# Editing a nanobody against a fungal ubiquitin-like domain

The target is a ubiquitin-like domain-containing protein from Sclerotiniaceae.

Target sequence: MRSSSRGPETPTPASRESKPEPGTGNDIGANSDKPKTIPIKVVDQQGTEITFKIKRNKPLQKIIDAYCSHKEIRDQKMVRFTFDGDRVQTNDTADSLEMDEEGRIDVFFEQQGGGLDN

Starting nanobody, numbered sequentially along its chain: QVQLVETGGGLVQAGGSLRLSCAASGSSISTYAMGWFRQAPGKEREFVATILSSGDSTYYADSVKGRFTISRDNGKNMVYLQMHSLKPEDTAIYYCAADGDDHVMIDDVDFYWGQGTQVTVSS

Computed backbone of the complex, before any changes:
């Protein structure tokens, strides 16, 4: 859904799931007025996957930081994270990239080796 | 539903050590991802560490890696955070968190949360 500022027609946004429905969201608990969470799979060149859980409206940079910390990547300029072939930018979110019910981010190492043995 | 209670916080001098415990009840945590988060005054709650259900996969924030160790004892329904080389900037309320999807817990979202335990590191 774009917004509810449309004219006299329906205020129903196409991408929004704020209807009072029973538990179809990914979030369980008392958090009904917050953005949905989404699992995002980070896949390296060997096919190794790590799945992260994040709010759809939060910067994907949080995932990049956690991934790099886990892999002991000290200089993030040595790796490139892409969604659908395009580099993930600092302010990108699952929502801004229009990810569906789950996301996939691919990781490419710009220089092989270089202290990535963790 | 799972309920979480943190213990082990306190006042410690810089360079010191503390061990936080998180007791879970209501459900077994054996299939849950478990984590620690912390919130300093005036700041957002931030990720500290995650341990996946297997216990073999651990993830840490850069600021604590090498100093903190997350561990779990599924038989006792317990999660721990061993903290060494504590710094004044580690001062915060520490929260235990649980997620049934067994995913790495990065954001402060719809997890099961404990009430928190205060850690104060004096210089």
């Amino acid at each position: 859904m774009r917004s509810s500022s449309r004219g006299p027609e329906t205020p129903t946004p196409a991408s929004r799931e704020s209807k009072p429905e029973p538990g179809t969201g990914n979030d369980i608990g008392a958090n009904s007025d917050k953005p949905k969470t989404i699992p995002i799979k980070v896949v390296d060149q060997q096919g190794t996957e790590i799945t992260f859980k994040i709010k759809r409206n939060k910067p994907l940079q949080k995932i990049i930081d956690a991934y790099c910390s886990h892999k002991e990547i000290r200089d993030q300029k040595m790796v490139r994270f892409t969604f659908d072939g395009d580099r993930v930018q600092t302010n990108d979110t699952a929502d801004s990239l229009e990810m569906d019910e789950e996301g996939r981010i691919d990781v490419f190492f710009e220089q092989q080796g270089g202290g990535l043995d963790n | 539903q799972v309920q979480l209670v943190e213990t082990g916080g306190g006042l410690v001098q810089a360079g010191g050590s503390l061990r936080l415990s998180c007791a879970a009840s209501g459900s077994s945590i054996s299939t849950y991802a478990m984590g620690w988060f912390r919130q300093a005054p005036g700041k957002e709650r931030e990720f500290v560490a995650t341990i996946l259900s297997s216990g073999d996969s651990t993830y840490y924030a850069d600021s604590v890696k090498g100093r903190f160790t997350i561990s779990r004892d599924n038989g006792k329904n317990m999660v721990y955070l061993q903290m060494h080389s504590l710094k004044p900037e580690d001062t915060a309320i520490y929260y235990c968190a649980a997620d049934g999807d067994d995913h790495v817990m990065i954001d402060d979202v719809d997890f099961y949360w404990g009430q928190g335990t205060q850690v104060t590191v004096s210089s």

All structures and binding effects described here come from computer modelling rather than measurement.

## Step 1: Positions 104 and 111

In the binder's CDR3 loop, Val104 makes backbone hydrogen bonds with the target's Thr51 and Lys53 and rests against its Phe52, while Phe111 grazes Lys53. How do isoleucine in place of Val104 and tryptophan in place of Phe111 affect recognition?

Predicted recognition suffers, and the variant cannot be placed reliably on the target. Either larger side chain might crowd the interface. The starting design remains the running best.

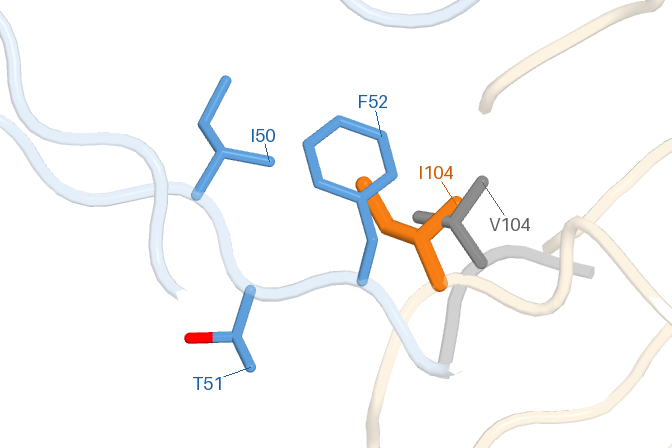
Isoleucine in place of Val104 near the target's Ile50, Thr51 and Phe52, with the old side chain gray, the new one orange and target residues blue. Dashes in these pictures mark polar contacts in a single prediction; the discussion ignores those that don't recur across predictions.

## Step 2: Positions 99 and 109

Also in CDR3, Asp99 forms a salt bridge with the target's Lys53, and Val109 lies against its Thr37 and Lys55. Is binding preserved with methionine in place of Asp99 and isoleucine in place of Val109?

No, predicted binding is greatly reduced, and no dependable pose emerges. Methionine cannot form the salt bridge, a plausible cost, though isoleucine may contribute. Neither edit is kept.

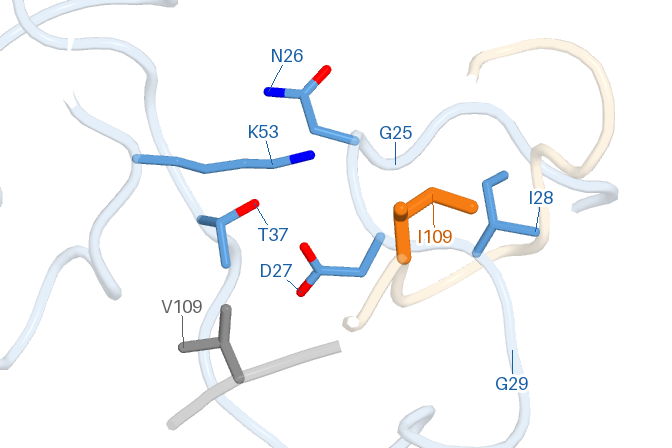
Isoleucine in place of Val109, overlaid on the earlier pose near the target's Thr37, Lys53 and residues 25 to 29.

## Step 3: Positions 56 and 102

Neither Asp56 in CDR2 nor Asp102 in CDR3 touches the target consistently. Is binding lost with serine in place of Asp56 and asparagine in place of Asp102?

No, the model predicts a large gain, and this becomes the running best. The new residues make no steady contact either. Elsewhere, the binder's Tyr59 reaches the target's Phe52, and the binder's Lys65 gains a hydrogen bond to the target's Ser69 as Asp62 loses one. These small changes hardly explain the gain. Shedding two negative charges might help the acidic binder's loops settle.

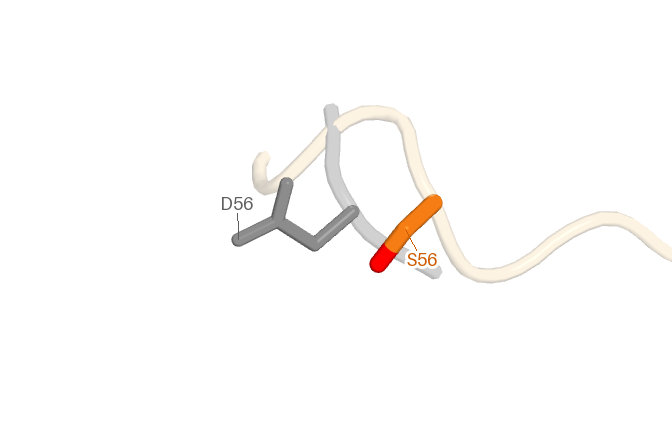
Serine in place of Asp56, with no target residue close enough to draw.

## Step 4: Position 107

Asp107 in CDR3 lies against the target's Ile54 and Lys55, hydrogen-bonds to the Lys55 backbone and forms a salt bridge with Lys62. What does phenylalanine in place of Asp107 do to recognition?

Predicted recognition suffers badly, leaving the pose uncertain. A bulky ring with no hydrogen-bonding group probably fits poorly where a short acid meets the backbone. Asp107 stays.

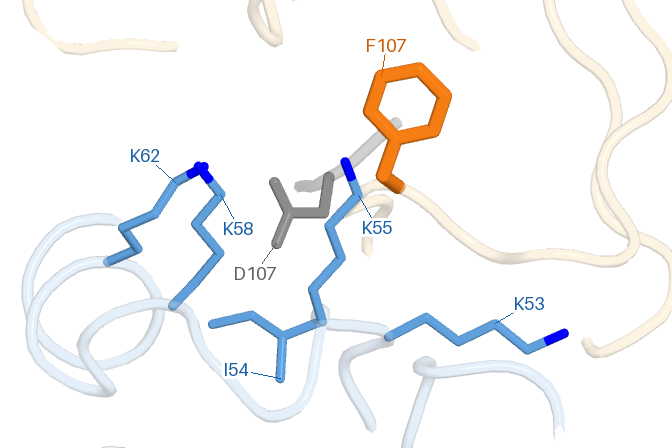
Phenylalanine in place of Asp107, overlaid on the earlier pose near the target's Ile54, Lys55 and Lys62.

## Step 5: Position 111

In the running best, Phe111 leans against the target's Lys53. Is binding preserved with tyrosine in place of Phe111?

It is predicted to be preserved and improved, so tyrosine is carried forward. The binder shifts, and Tyr111 only brushes Lys53. The binder's Asp62 regains its hydrogen bond to the target's Ser69, Val104 meets Thr51 and Asp107 meets Lys58, while Asp99 and Asp101 lose their packing against Lys53. The added hydroxyl may favor this arrangement, but the contacts give no clear cause.

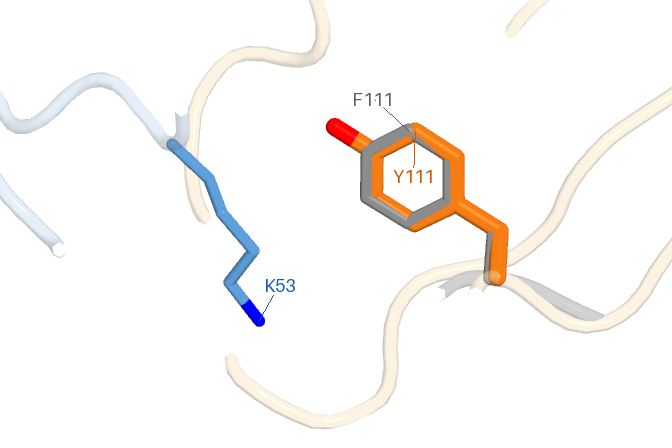
Tyrosine in place of Phe111 beside the target's Lys53, with the old binder overlaid on the new pose.

## Step 6: Positions 103 and 109

His103 in CDR3 covers the target's Pro39, Thr51 and Lys53, and Val109 touches its Thr37, Lys53 and Lys55. Is binding lost with tyrosine in place of His103 and glycine in place of Val109?

No, predicted binding improves, and both edits join the running best. Tyr103 covers the same three residues, while Gly109 only skims Thr37 and Lys55. The pose moves, bringing the binder's Asp99, Asp101 and Tyr111 snugly against Lys53, although Val104, Ile106 and Asp107 each give up a contact. A broader ring, the room left by glycine, or both could be responsible.

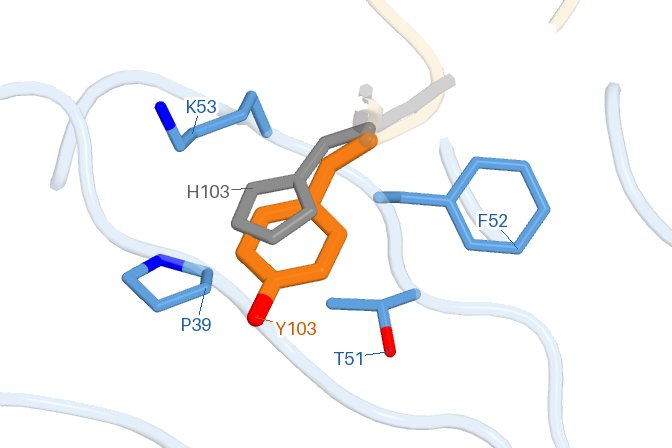
Tyrosine in place of His103, with the target's Pro39, Thr51, Phe52 and Lys53.

## Step 7: Position 105

Met105 in CDR3 makes only glancing contact with the target's Lys53. How does tryptophan in place of Met105 affect recognition?

Predicted recognition suffers severely, so methionine stays. Tryptophan touches Lys53 just as lightly, but the binder shifts: Tyr59 leaves the target's Phe52, and Asp99 and Asp101 loosen against Lys53. The rigid ring may disturb the loop while adding no useful contact.

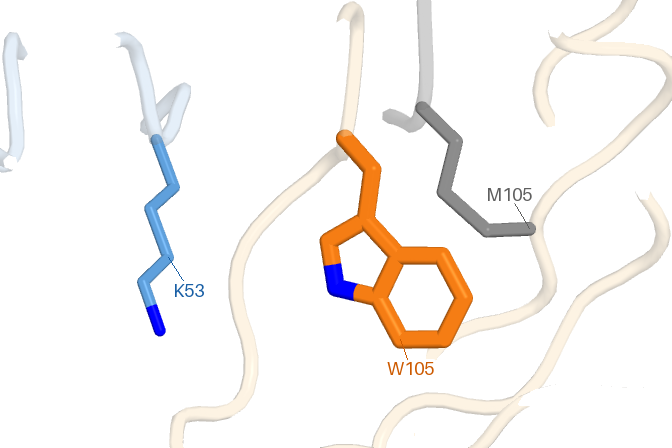
Tryptophan in place of Met105 beside the target's Lys53.

## Step 8: Position 104

Val104 pairs its backbone with the target's strand at Thr51 and Lys53, and its side chain meets Phe52. Is binding preserved with alanine in place of Val104?

No, predicted binding is reduced, and valine stays. Alanine keeps those contacts, but the pose changes. Despite new bonds from Ile106 and Asp107 to the target's Lys62, Asp99 and Asp101 loosen against Lys53, and the binder's Asp62 leaves the target's Ser69 to sit near its like-charged Asp65. Valine's size may seat the loop best, which would also fit the isoleucine variant in step 1.

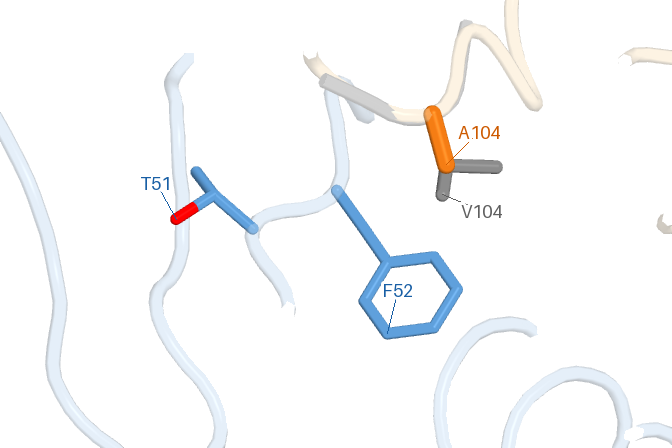
Alanine in place of Val104 near the target's Thr51 and Phe52, with the old binder overlaid on the new pose.

## Step 9: Positions 99 and 109

Asp99 holds the target's Lys53 in a salt bridge, and Gly109 skims its Thr37 and Lys55. Is binding lost with glycine in place of Asp99 and phenylalanine in place of Gly109?

Yes, predicted binding declines steeply, and both edits are dropped. Phe109 reaches Thr37 and Lys53, but Gly99 has no salt bridge. In the shifted pose, Asp101 and Tyr111 loosen against Lys53, and framework Glu44 loses its salt bridge with the target's Lys58. The missing charge, the added bulk or both may unsettle the interface.

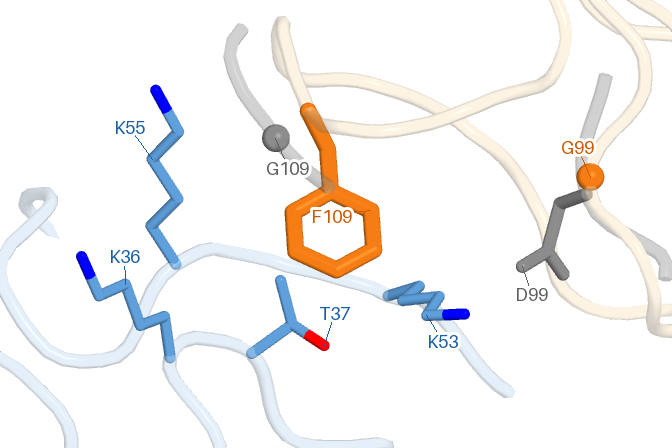
Glycine in place of Asp99 and phenylalanine in place of Gly109, near the target's Thr37, Lys53 and Lys55.

## Step 10: Position 107

Asp107 now touches the target's Ile54 and Lys55 and hydrogen-bonds to the Lys55 backbone. What happens to recognition with glutamate in place of Asp107?

Predicted recognition falls sharply, so aspartate stays. Glutamate keeps these contacts and reaches the target's Lys58, which loses its salt bridge with the binder's Glu44. The longer acid may intrude on that pairing. Taken with step 4, this suggests that length matters here even when charge is retained.

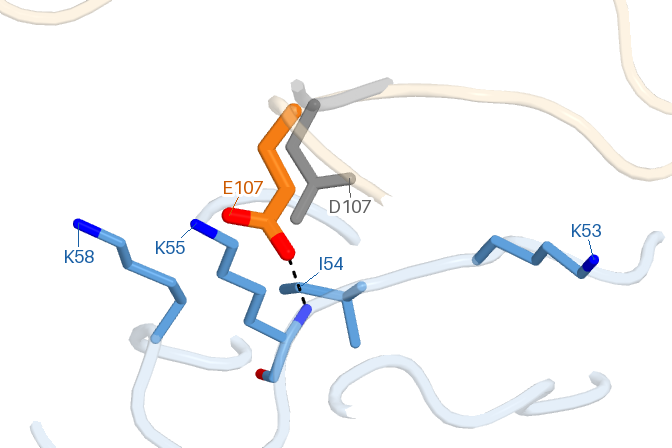
Glutamate in place of Asp107, with the target's Ile54, Lys55 and Lys58.

## Step 11: Positions 99 and 101

Asp99 and Asp101 in CDR3 both form salt bridges with the target's Lys53. Is binding preserved with threonine in place of Asp99 and phenylalanine in place of Asp101?

No, predicted binding is far weaker, and the aspartates stay. Both replacements merely graze Lys53. Leaving its positive charge without either acidic partner is the likely cost, though the two edits cannot be weighed separately.

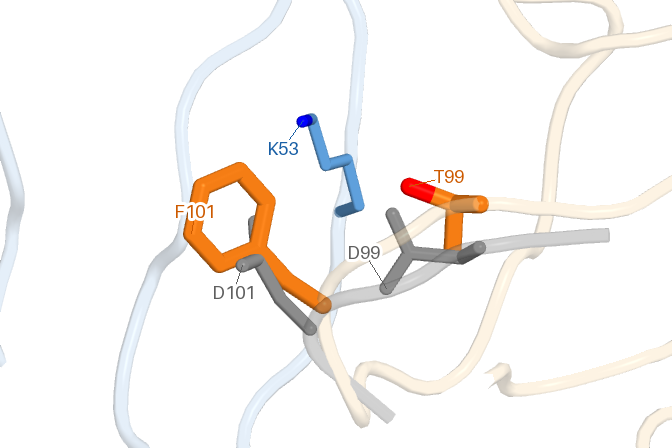
Threonine in place of Asp99 and phenylalanine in place of Asp101, beside the target's Lys53.

## Step 12: Positions 103 and 105

Tyr103 covers the target's Pro39, Thr51 and Lys53, while Met105 brushes Lys53. Is binding lost with tryptophan in place of Tyr103 and tyrosine in place of Met105?

Yes, the predicted decline is large, and neither edit is kept. Both rings repeat the old contacts, but Asp101 loosens against Lys53. Step 7 makes a ring at 105 a reasonable suspect, without clearing Trp103.

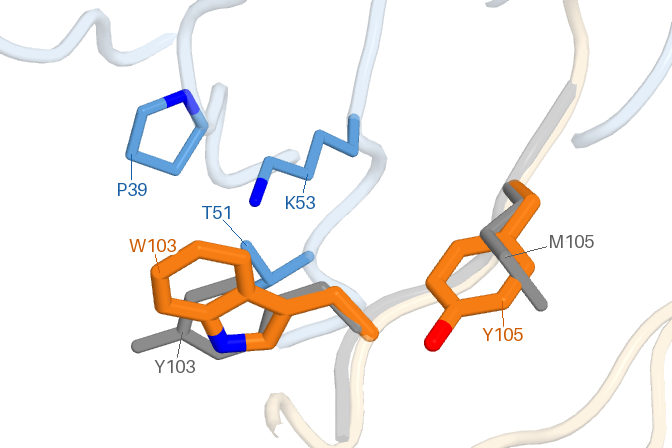
Tryptophan in place of Tyr103 and tyrosine in place of Met105, near the target's Pro39, Thr51 and Lys53.

## Step 13: Positions 99 and 106

Asp99 pairs with the target's Lys53, and Ile106 in CDR3 nestles between strand residues Phe52 and Ile54 and helix residues Lys62 and Ile63. How do asparagine in place of Asp99 and asparagine in place of Ile106 affect recognition?

Predicted recognition suffers greatly, with no trustworthy pose, so the running best stands. One edit removes a charge and the other puts a polar amide in a largely hydrophobic site. Either could be costly.

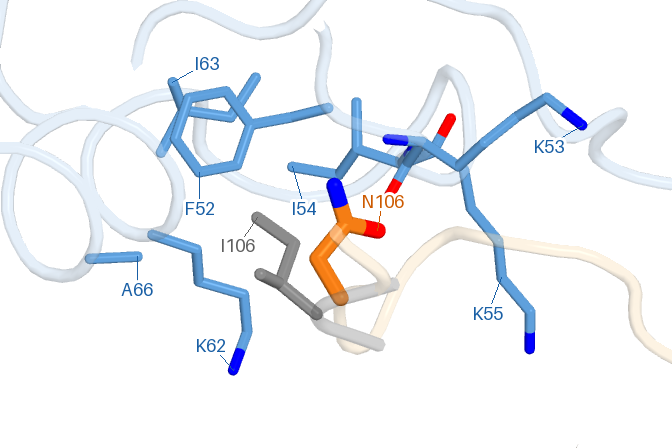
Asparagine in place of Ile106, overlaid on the earlier pose among the target's Phe52, Ile54, Lys62 and Ile63.

## Step 14: Position 103

The ring of Tyr103 spans the target's Pro39, Thr51 and Lys53. Is binding preserved with threonine in place of Tyr103?

No, predicted binding is reduced, and tyrosine stays. Threonine retains Thr51 and Lys53 but misses Pro39, and the pose shifts, giving Asp107 a salt bridge with the target's Lys62. The shorter reach probably matters, although step 12 shows that touching Pro39 is no guarantee.

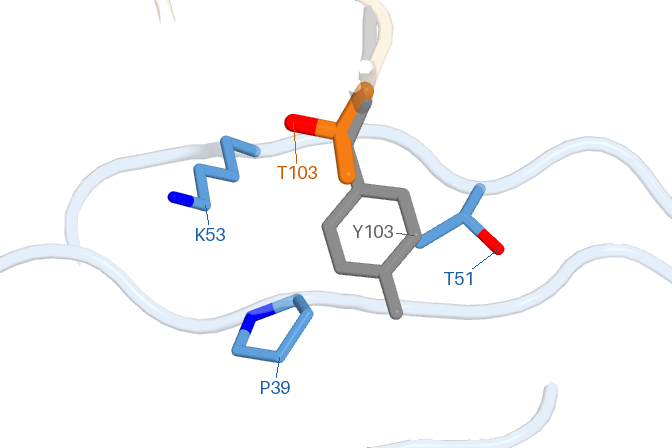
Threonine in place of Tyr103, with the target's Pro39, Thr51 and Lys53.

## Step 15: Positions 103 and 108

Tyr103 lies across the target's Pro39, Thr51 and Lys53, and Asp108 in CDR3 makes a backbone hydrogen bond to its Lys55. Is binding lost with phenylalanine in place of Tyr103 and lysine in place of Asp108?

Yes, predicted binding drops heavily, and both edits are discarded. The pose shifts and Phe103 keeps the ring's contacts, but Lys108 loses the hydrogen bond and brings positive charge close to Lys55. Repulsion is a likely cause, though the missing hydroxyl at 103 may also count.

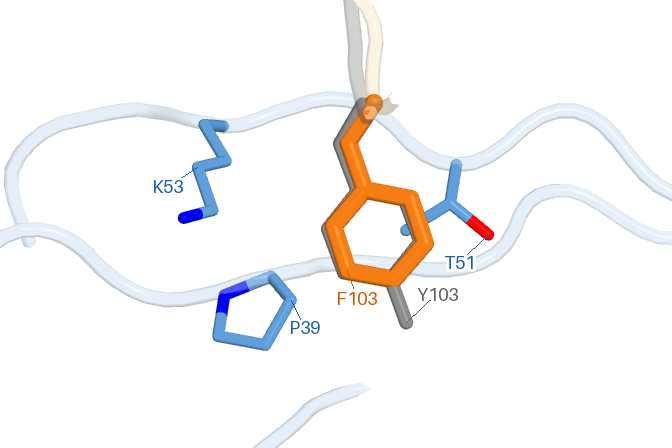
Phenylalanine in place of Tyr103, with the target's Pro39, Thr51 and Lys53.

## What the predictions favor

The best design overall comes from step 6 and carries Ser56, Asn102, Tyr103, Gly109 and Tyr111. It has a confidently modelled interface and is predicted to bind far better than the start.

Final sequence: QVQLVETGGGLVQAGGSLRLSCAASGSSISTYAMGWFRQAPGKEREFVATILSSGSSTYYADSVKGRFTISRDNGKNMVYLQMHSLKPEDTAIYYCAADGDNYVMIDDGDYYWGQGTQVTVSS

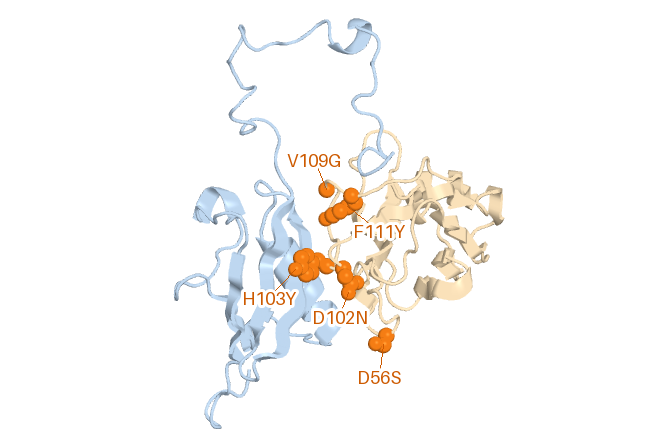
The final complex, with the target pale blue, the binder pale orange and side chains that differ from the start as orange spheres.

The predictions favor a CDR3 that pairs its backbone with the target's strand at Thr51 and Lys53 through Val104. Around Lys53 they favor the acids Asp99 and Asp101, with Tyr103 reaching across to Pro39 and Tyr111 hydrogen-bonding to the Lys53 backbone. Hydrophobic Ile106 fills the space between strand and helix, while Asp107 and Asp108 meet the target's Lys55. Outside CDR3, the binder's Thr58 and Tyr59 contact the target's His70, Asp62 and Lys65 bond to its Ser69, and Glu44 pairs with its Lys58.

Edited in pairs, neutral residues at 56 and 102 fare well, as does glycine at 109 alongside Tyr103. The predictions argue against resizing Val104, putting a ring at 105 or enlarging Asp107. Less certainly, because these edits never come alone, they discourage removing the acids around Lys53, making 106 polar or placing positive charge at 108.